# Designing a minibinder for a Fodinibius tetratricopeptide repeat protein

A methionine offers its long, oily side chain from a helix near the start of our target, a tetratricopeptide repeat-containing protein from Fodinibius. Around it lie other nonpolar residues, several glutamines and some acidic side chains.

The target sequence is: MAVFEQDFLMRQVQYLTQLLQQIIFKKNNNKQSEAIREIENAFQRLTKEQPQKLNELSLEETIALFRHQGDFKSDLALAVADLLIEEAQMLSDKNYSRSQKAYQQALLLFKKTQNTASSAIPVNMEEKISVAENNITNSEQLNLIDQLTDEDG

The starting binder, 84 residues long, is: QFDFNSPLYKDLDDETRSEFKELFDALFNGDFNDKQYEKLKKVEEKVKKQIEESAGENKEEVRQAYTPFENLFFVFDRYYKKNQ

Computed backbone of the complex, before any changes:
């Protein structure tokens, strides 16, 4: 077992979960512009080895970002997906295109986590999926998300 | 650092927040065992109950504020089961 790999993943998840806590607080206290910037900074760290930002990745590229040696990093994907939902909600009336992309990426990661995780699925996973699905208007993208999450290459 | 005393978690009593912090510390110190896993399941139940007892139409908003706790429950459960 790779002890250092597990410890690093746990620290990444801890960081993103702490960030989510701060983001929700700022969203509820009229600091949305600050919250959006902090999410984008965290995502930039996540994709620092990529030429593209997270919001510029295709859905296929988004899933691939969380794959390591054939394993899907469900814990990290879930943490990122929750941040994407918060960002999408805050962007909904500011930048519709980016908001839609964030909902699509979040739904993708929620469904992939659900289909990959065995018995350790968060209690509210169905509700998370419903929130994202209800905010995505493009049926072709919903079909693509189903295809990508049902198939694990 | 994760703030177990955040105003977001005002619907949890002090005991429940403290118990979760102890489990969090145990995990990161490498001391997470069967006894702490049993306690984790009890703490999860307490959190669900206290959220459900929060009033009325705020239930969805309150639940969303607790997403960070839910994520940590997921991580702890997966970590324990992986190391069985």
């Amino acid at each position: 077992m790779a002890v250092f790999e597990q410890d690093f993943l746990m620290r990444q998840v801890q960081y993103l979960t702490q960030l989510l806590q701060q983001i929700i607080f700022k969203k509820n206290n009229n600091k949305q512009s600050e919250a959006i910037r902090e999410i984008e900074n965290a995502f930039q760290r996540l994709t620092k080895e990529q030429p593209q930002k997270l919001n510029e990745l295709s859905l296929e590229e988004t899933i691939a970002l969380f794959r390591h040696q054939g394993d899907f990093k469900s814990d990290l994907a879930l943490a990122v997906a929750d941040l994407l939902i918060e960002e999408a909600q805050m962007l909904s009336d500011k930048n519709y295109s980016r908001s839609q992309k964030a909902y699509q990426q979040a739904l993708l990661l929620f469904k992939k986590t659900q289909n990959t995780a065995s018995s350790a699925i968060p209690v509210n996973m169905e509700e998370k999926i419903s929130v994202a699905e209800n905010n995505i208007t493009n049926s072709e993208q919903l079909n693509l998300i189903d295809q990508l999450t049902d198939e694990d290459g | 650092q994760f703030d177990f005393n955040s105003p977001l978690y005002k619907d949890l009593d002090d005991e429940t927040r403290s118990e979760f912090k102890e489990l969090f510390d145990a995990l990161f110190n490498g001391d997470f065992n069967d006894k702490q896993y049993e306690k984790l399941k009890k703490v999860e139940e307490k959190v669900k109950k206290q959220i459900e007892e929060s009033a009325g139409e705020n239930k969805e908003e309150v639940r969303q504020a607790y997403t960070p706790f839910e994520n940590l429950f997921f991580v702890f459960d997966r970590y324990y089961k992986k190391n069985q």

The structures and binding outcomes here all come from prediction, and none has been measured. Each trial edits the best design so far, called the template, and is compared with it. At the outset, the binder's third helix supplies most of the contacts, helped by its first helix and opening loop.

## Along the third helix

Would V75L be a step backward for this binder? No, the prediction is more like standing still. The binder's V75, in its third helix, rests against target M10. The longer leucine also reaches target V13 and D75, while binder R63 stops pressing on target E127. The extra reach brings no clear gain, and the template stays.

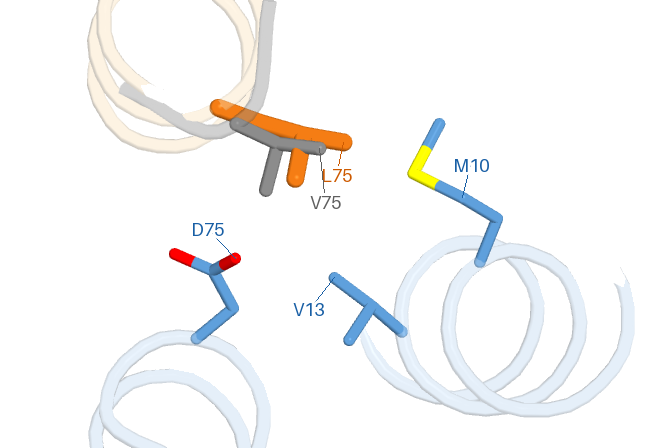
V75L beside target M10, V13 and D75, with the old side chain gray, the new one orange and target residues blue. Throughout, dashed lines are the polar contacts of just the one model drawn; the text follows the consensus of the predictions, so the two can differ.

Would you keep the E60F variant or drop it? Either way; predicted binding hardly shifts. Binder E60 sits near target E127, an acid facing an acid. Phenylalanine removes that pairing and lies against target E127 and V131, while binder Q64 gains hydrogen bonds to target E86 and Q89. These attractive contacts do not earn it a place in the template.

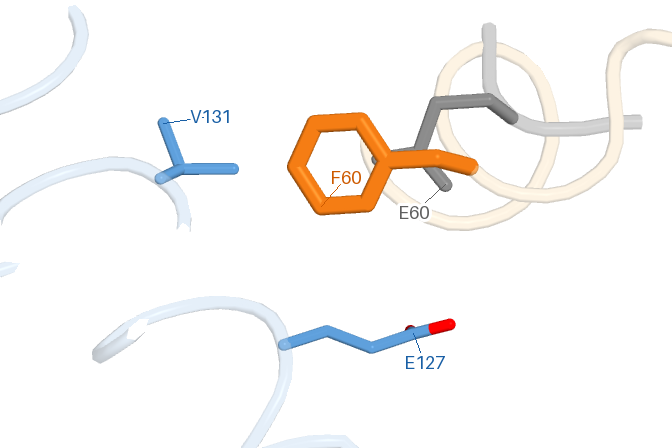
E60F with target E127 and V131.

## The nonpolar contacts and their neighbours

Is F24I+F74I bad news for binding? Yes, the prediction is bad news. In the template, first-helix F24 leans on target Q14, and third-helix F74 nestles among target S74, D75, L78, A120, I121 and P122. The variant cannot be placed reliably. Isoleucine may be a poor substitute for a broad ring, but we cannot tell which edit matters.

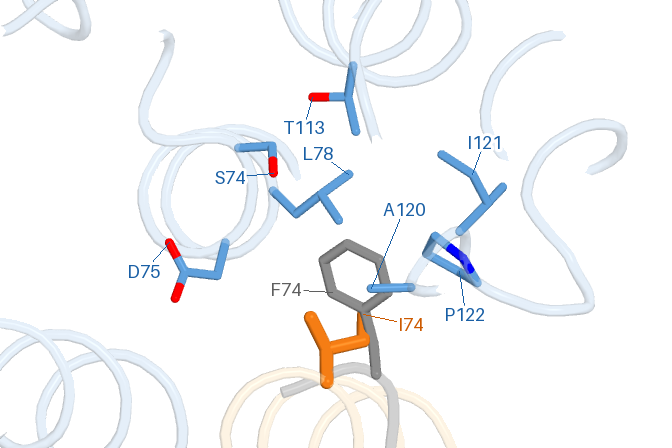
F74I among target S74, D75, L78, T113, A120, I121 and P122.

Is the effect of F28R on affinity positive, negative or null? Negative, as modelled. Binder F28, in the first helix, covers target M10 and Q14, and with arginine there the docking becomes uncertain. A charged group is probably a poor partner for methionine, so the template keeps its ring.

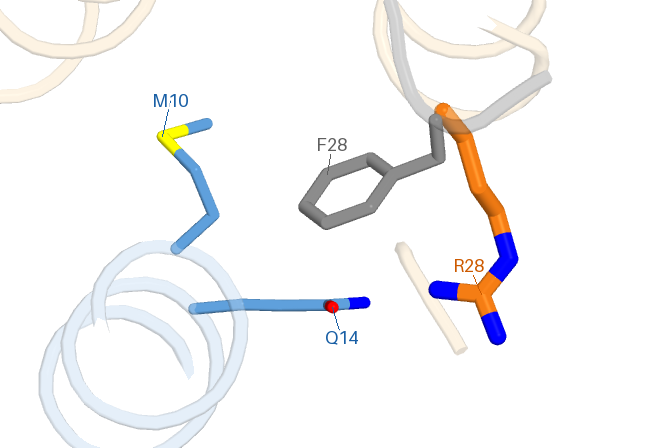
F28R laid onto the earlier design's pose, near target M10 and Q14.

Would L8R+R63Q set the binder back? Yes, predicted binding worsens. Binder L8, in the opening loop, touches target Q21, I24 and F25. Third-helix R63 lies against target N124 and forms a salt bridge with E127. No dependable pose emerges for the variant. Either charging a nonpolar contact or removing the salt bridge could be responsible.

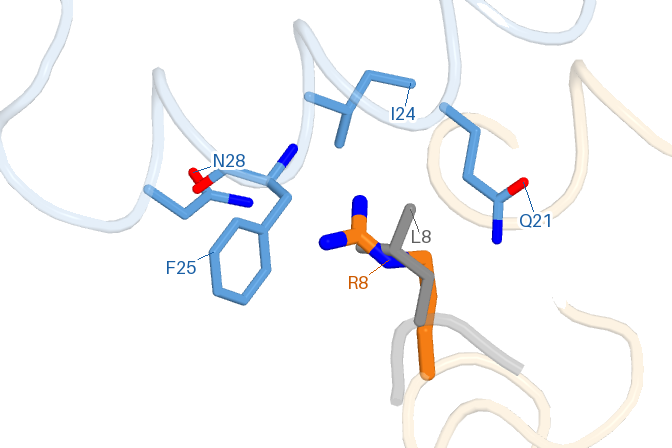
L8R near target Q21, I24, F25 and N28.

## The second helix and the flanks of the site

Would you keep E44Q or drop it? Keep it; computed binding improves. Binder E44, in the second helix, only grazes target V123, and glutamine makes no lasting contact. Elsewhere, binder Q64 gains hydrogen bonds to target E86 and Q89, and binder F74 reaches target T113. Shedding a negative charge may suit this acidic target, though local contacts do not explain the gain. E44Q enters the template.

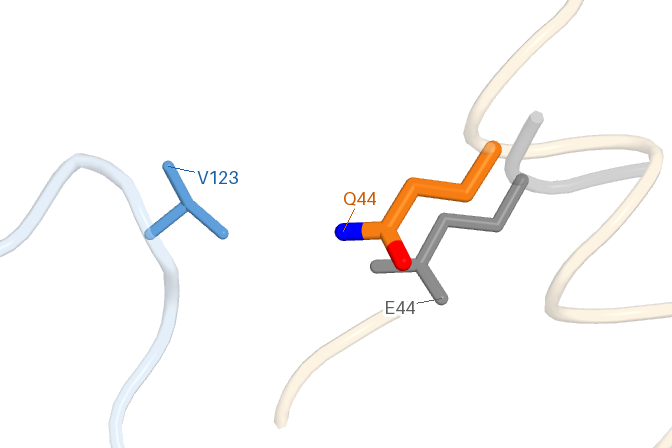
E44Q near target V123.

Does F74H spell bad news for binding? Yes, according to the model. Binder F74 now sits against target S74, L78, T113 and A117. Histidine keeps L78, touches P122, and hydrogen bonds to D75 and the A120 backbone, while binder R78 bonds to target S74. The new polar contacts apparently cannot replace the fit of the larger, nonpolar ring.

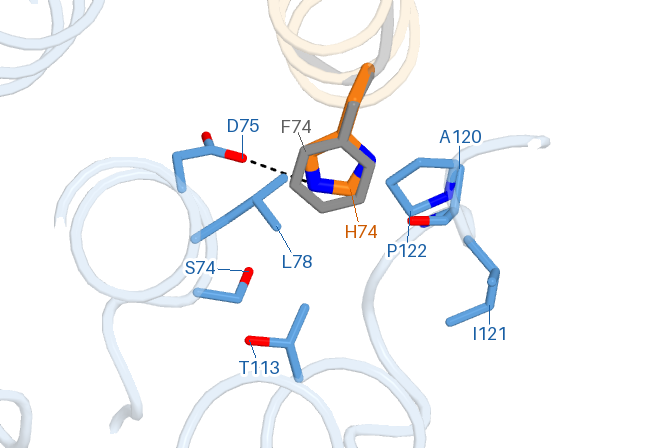
F74H among target S74, D75, L78, T113, A120, I121 and P122.

Is L8I+E60D positive, negative or null for affinity? The predicted effect is negative. Isoleucine moves the branch point of the binder side chain facing target Q21, I24 and F25, and aspartate shortens the acid near target E127 without removing its charge. Both edits look mild, yet the complex has no trustworthy arrangement, leaving the cause open.

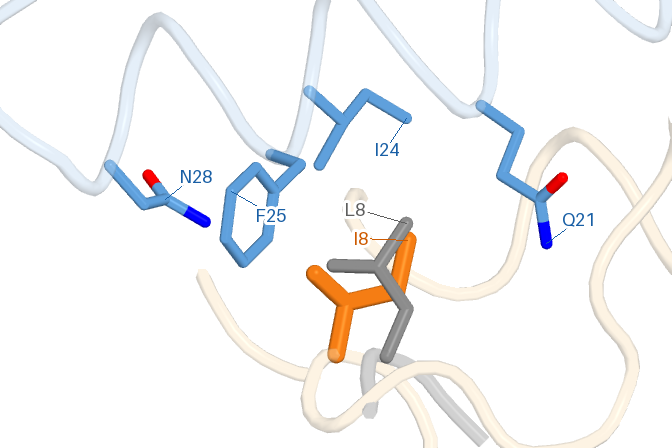
L8I near target Q21, I24, F25 and N28.

## Around target D75

Would R78K be a step backward? No, predicted binding stays about level. Binder R78, late in the third helix, forms a salt bridge with target D75. Lysine preserves it and adds a hydrogen bond to target S74, though binder V75 loses touch with D75. Either positive side chain seems to serve, and the template retains arginine.

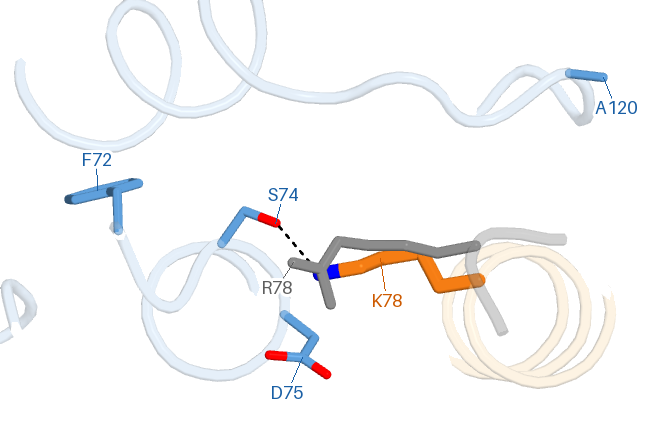
R78K with target F72, S74, D75 and A120.

Should K82R be kept or dropped? Kept; binding is expected to improve. Binder K82, a helical turn further on, merely brushes target Q6. Arginine forms a salt bridge with target D75, and binder N71 gains a hydrogen bond to target K128. Arginine's broad charged tip plausibly reaches the acid more easily. K82R joins E44Q in the template.

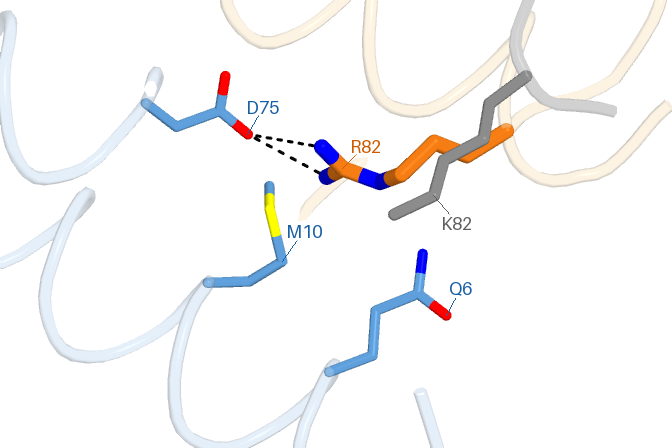
K82R with target Q6, M10 and D75.

## The opening loop and the helical face

Is Q1S+L72M bad news for the binder? Yes, it is predicted to bind less well. The binder's first residue skims target Q18 and Q21 as either glutamine or serine, and third-helix position 72 meets target T17 as either leucine or methionine. Binder F74 gains contact with target D75, but binder V75 loses it, and binder L8 leaves target F25. These small shifts single out neither edit.

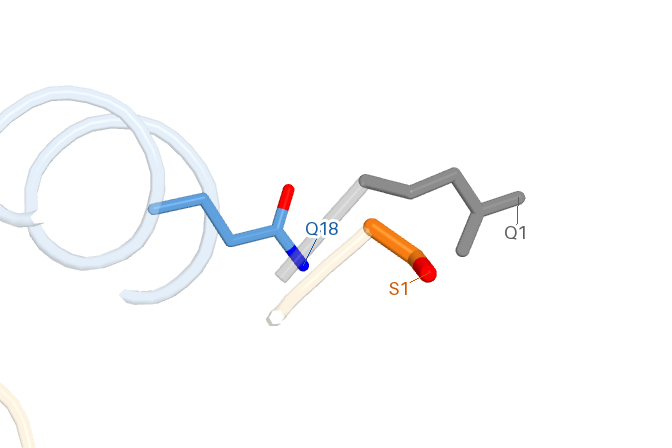
Q1S near target Q18.

Is the effect of Y66L positive, negative or null? Negative for predicted affinity. Neither residue at this third-helix position holds a steady target contact, yet the pose moves. Binder F2 leaves target T17, Q18 and Q21, while binder F28 reaches target D7 and binder Q64 meets target I24 and N28. Tyrosine may help support the binder's shape or seating.

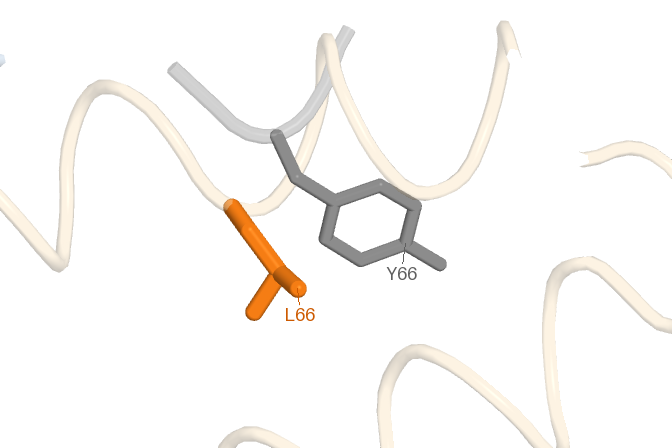
Y66L, with no target residue close enough to be drawn.

Would F24M+E60V be a step backward? Yes, a large one in predicted binding. Binder F24 rests on target Q14, whereas binder E60 now scarcely meets target V131. The variant finds no convincing pose. Both trials replacing F24 have fared worse, which suggests its ring matters, but each carried another edit, and valine is also a poor helix former.

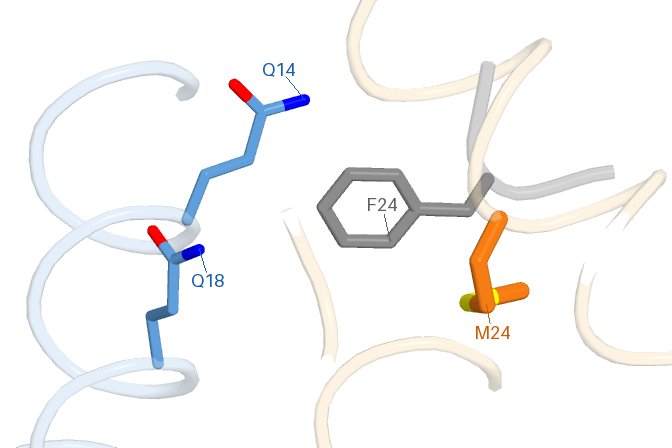
F24M near target Q14 and Q18.

## The middle of the third helix

Would you keep E70S+N71I or drop it? Keep it; modelled binding improves. Binder E70 hydrogen bonds to target N124, whereas serine just grazes K128. Binder N71 touches target L78 and hydrogen bonds to D82 and K128; isoleucine trades those bonds for close contact with T17, L78, A79 and D82. Binder F74 also gains target D75. A snugger nonpolar fit or one less negative charge could explain the result, and both edits enter the template.

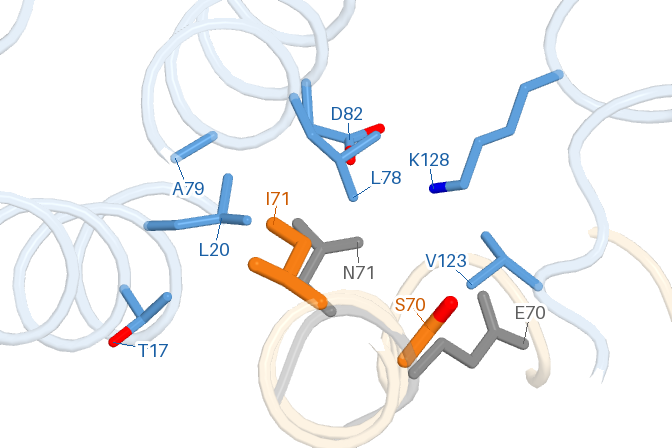
N71I and E70S with target T17, L20, L78, A79, D82, V123 and K128.

Is E61K+F74H bad news for binding? Yes, very bad news in the prediction. Binder position 61 has no stable target contact before or after. At 74, histidine hydrogen bonds to target S74 and D75 and touches P122, but gives up T113 and A117. Despite further new hydrogen bonds elsewhere, binder R82 loses its salt bridge, binder T67 leaves target L20, and binder L8 leaves target F25. F74H already hurt alone, so it probably contributes, though E61K may add to the damage.

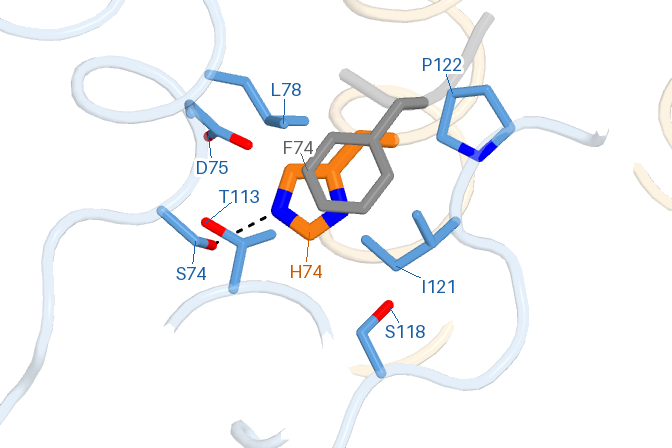
F74H among target S74, D75, L78, T113, S118, I121 and P122.

## From target M10 to the loop around P122

Is Q1S+V75L positive, negative or null for affinity? Positive, by prediction. The binder's first residue shifts its faint contacts from target Q18 and Q21 to R11 and Q14. Leucine at 75 meets target M10, V13 and D75, as valine now does. Binder Y37, Q44 and Q64 gain target I121, P122 and I24 respectively, while the binder's opening loop loses contacts. V75L was neutral on an earlier template, so the gain may depend on Q1S or on the intervening edits. Both are carried forward.

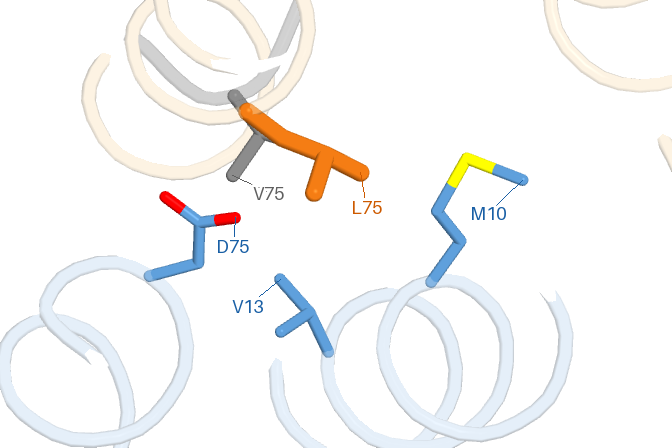
V75L beside target M10, V13 and D75.

Would Y66L be a step backward on this template? Yes, predicted binding worsens. Binder Y66 now touches target N124 and hydrogen bonds to the backbone of P122. Leucine keeps N124 but cannot make that bond, and binder F24 loses target Q14. Since this edit also hurt when Y66 had no steady contact, a structural role for tyrosine fits both results better than the bond alone.

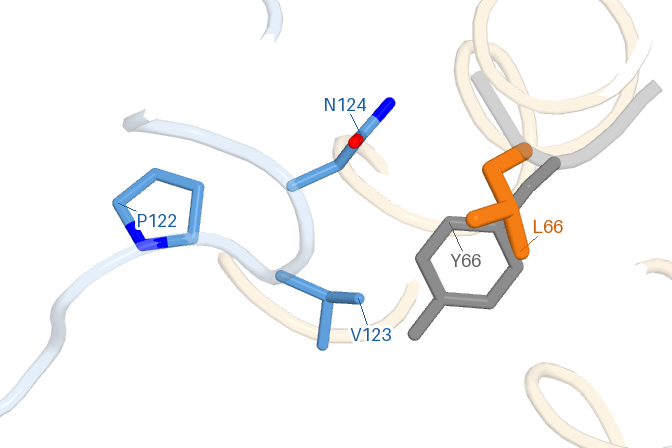
Y66L near target P122, V123 and N124.

## What this target wants

The best design carries Q1S+E44Q+E70S+N71I+V75L+K82R. It is predicted to bind far better than the start, with a confidently modelled interface.

Its sequence is: SFDFNSPLYKDLDDETRSEFKELFDALFNGDFNDKQYEKLKKVQEKVKKQIEESAGENKEEVRQAYTPFSILFFLFDRYYKRNQ

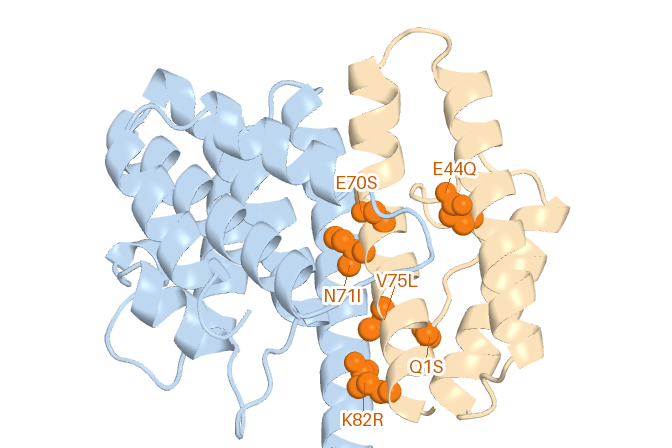
The final complex, with the target pale blue, the binder pale orange and side chains that differ from the start as orange spheres.

The predictions favor a largely nonpolar face on the binder's third helix. Phenylalanine at 74 fits among target L78, T113, A117 and V123, isoleucine at 71 meets target A79 and D82, and leucine or valine at 75 covers target M10 and V13. From the binder's first helix, F28 adds a ring against target M10 and Q14, with F24 alongside, while its second helix rests on target I121.

Around that face, they favor positive charge toward target D75: arginine or lysine at binder position 78, and arginine at 82. They also prefer tyrosine at 66, glutamine at 44, and serine at 70 as tested together with I71.

They argue against histidine at binder position 74, arginine at 28 and leucine at 66. Replacing L8 or F24 also looks risky, although those edits were never isolated. Extra hydrogen bonds alone are a poor guide here, as the predictions can improve when some are given up and worsen when they come at the cost of a well-fitted ring.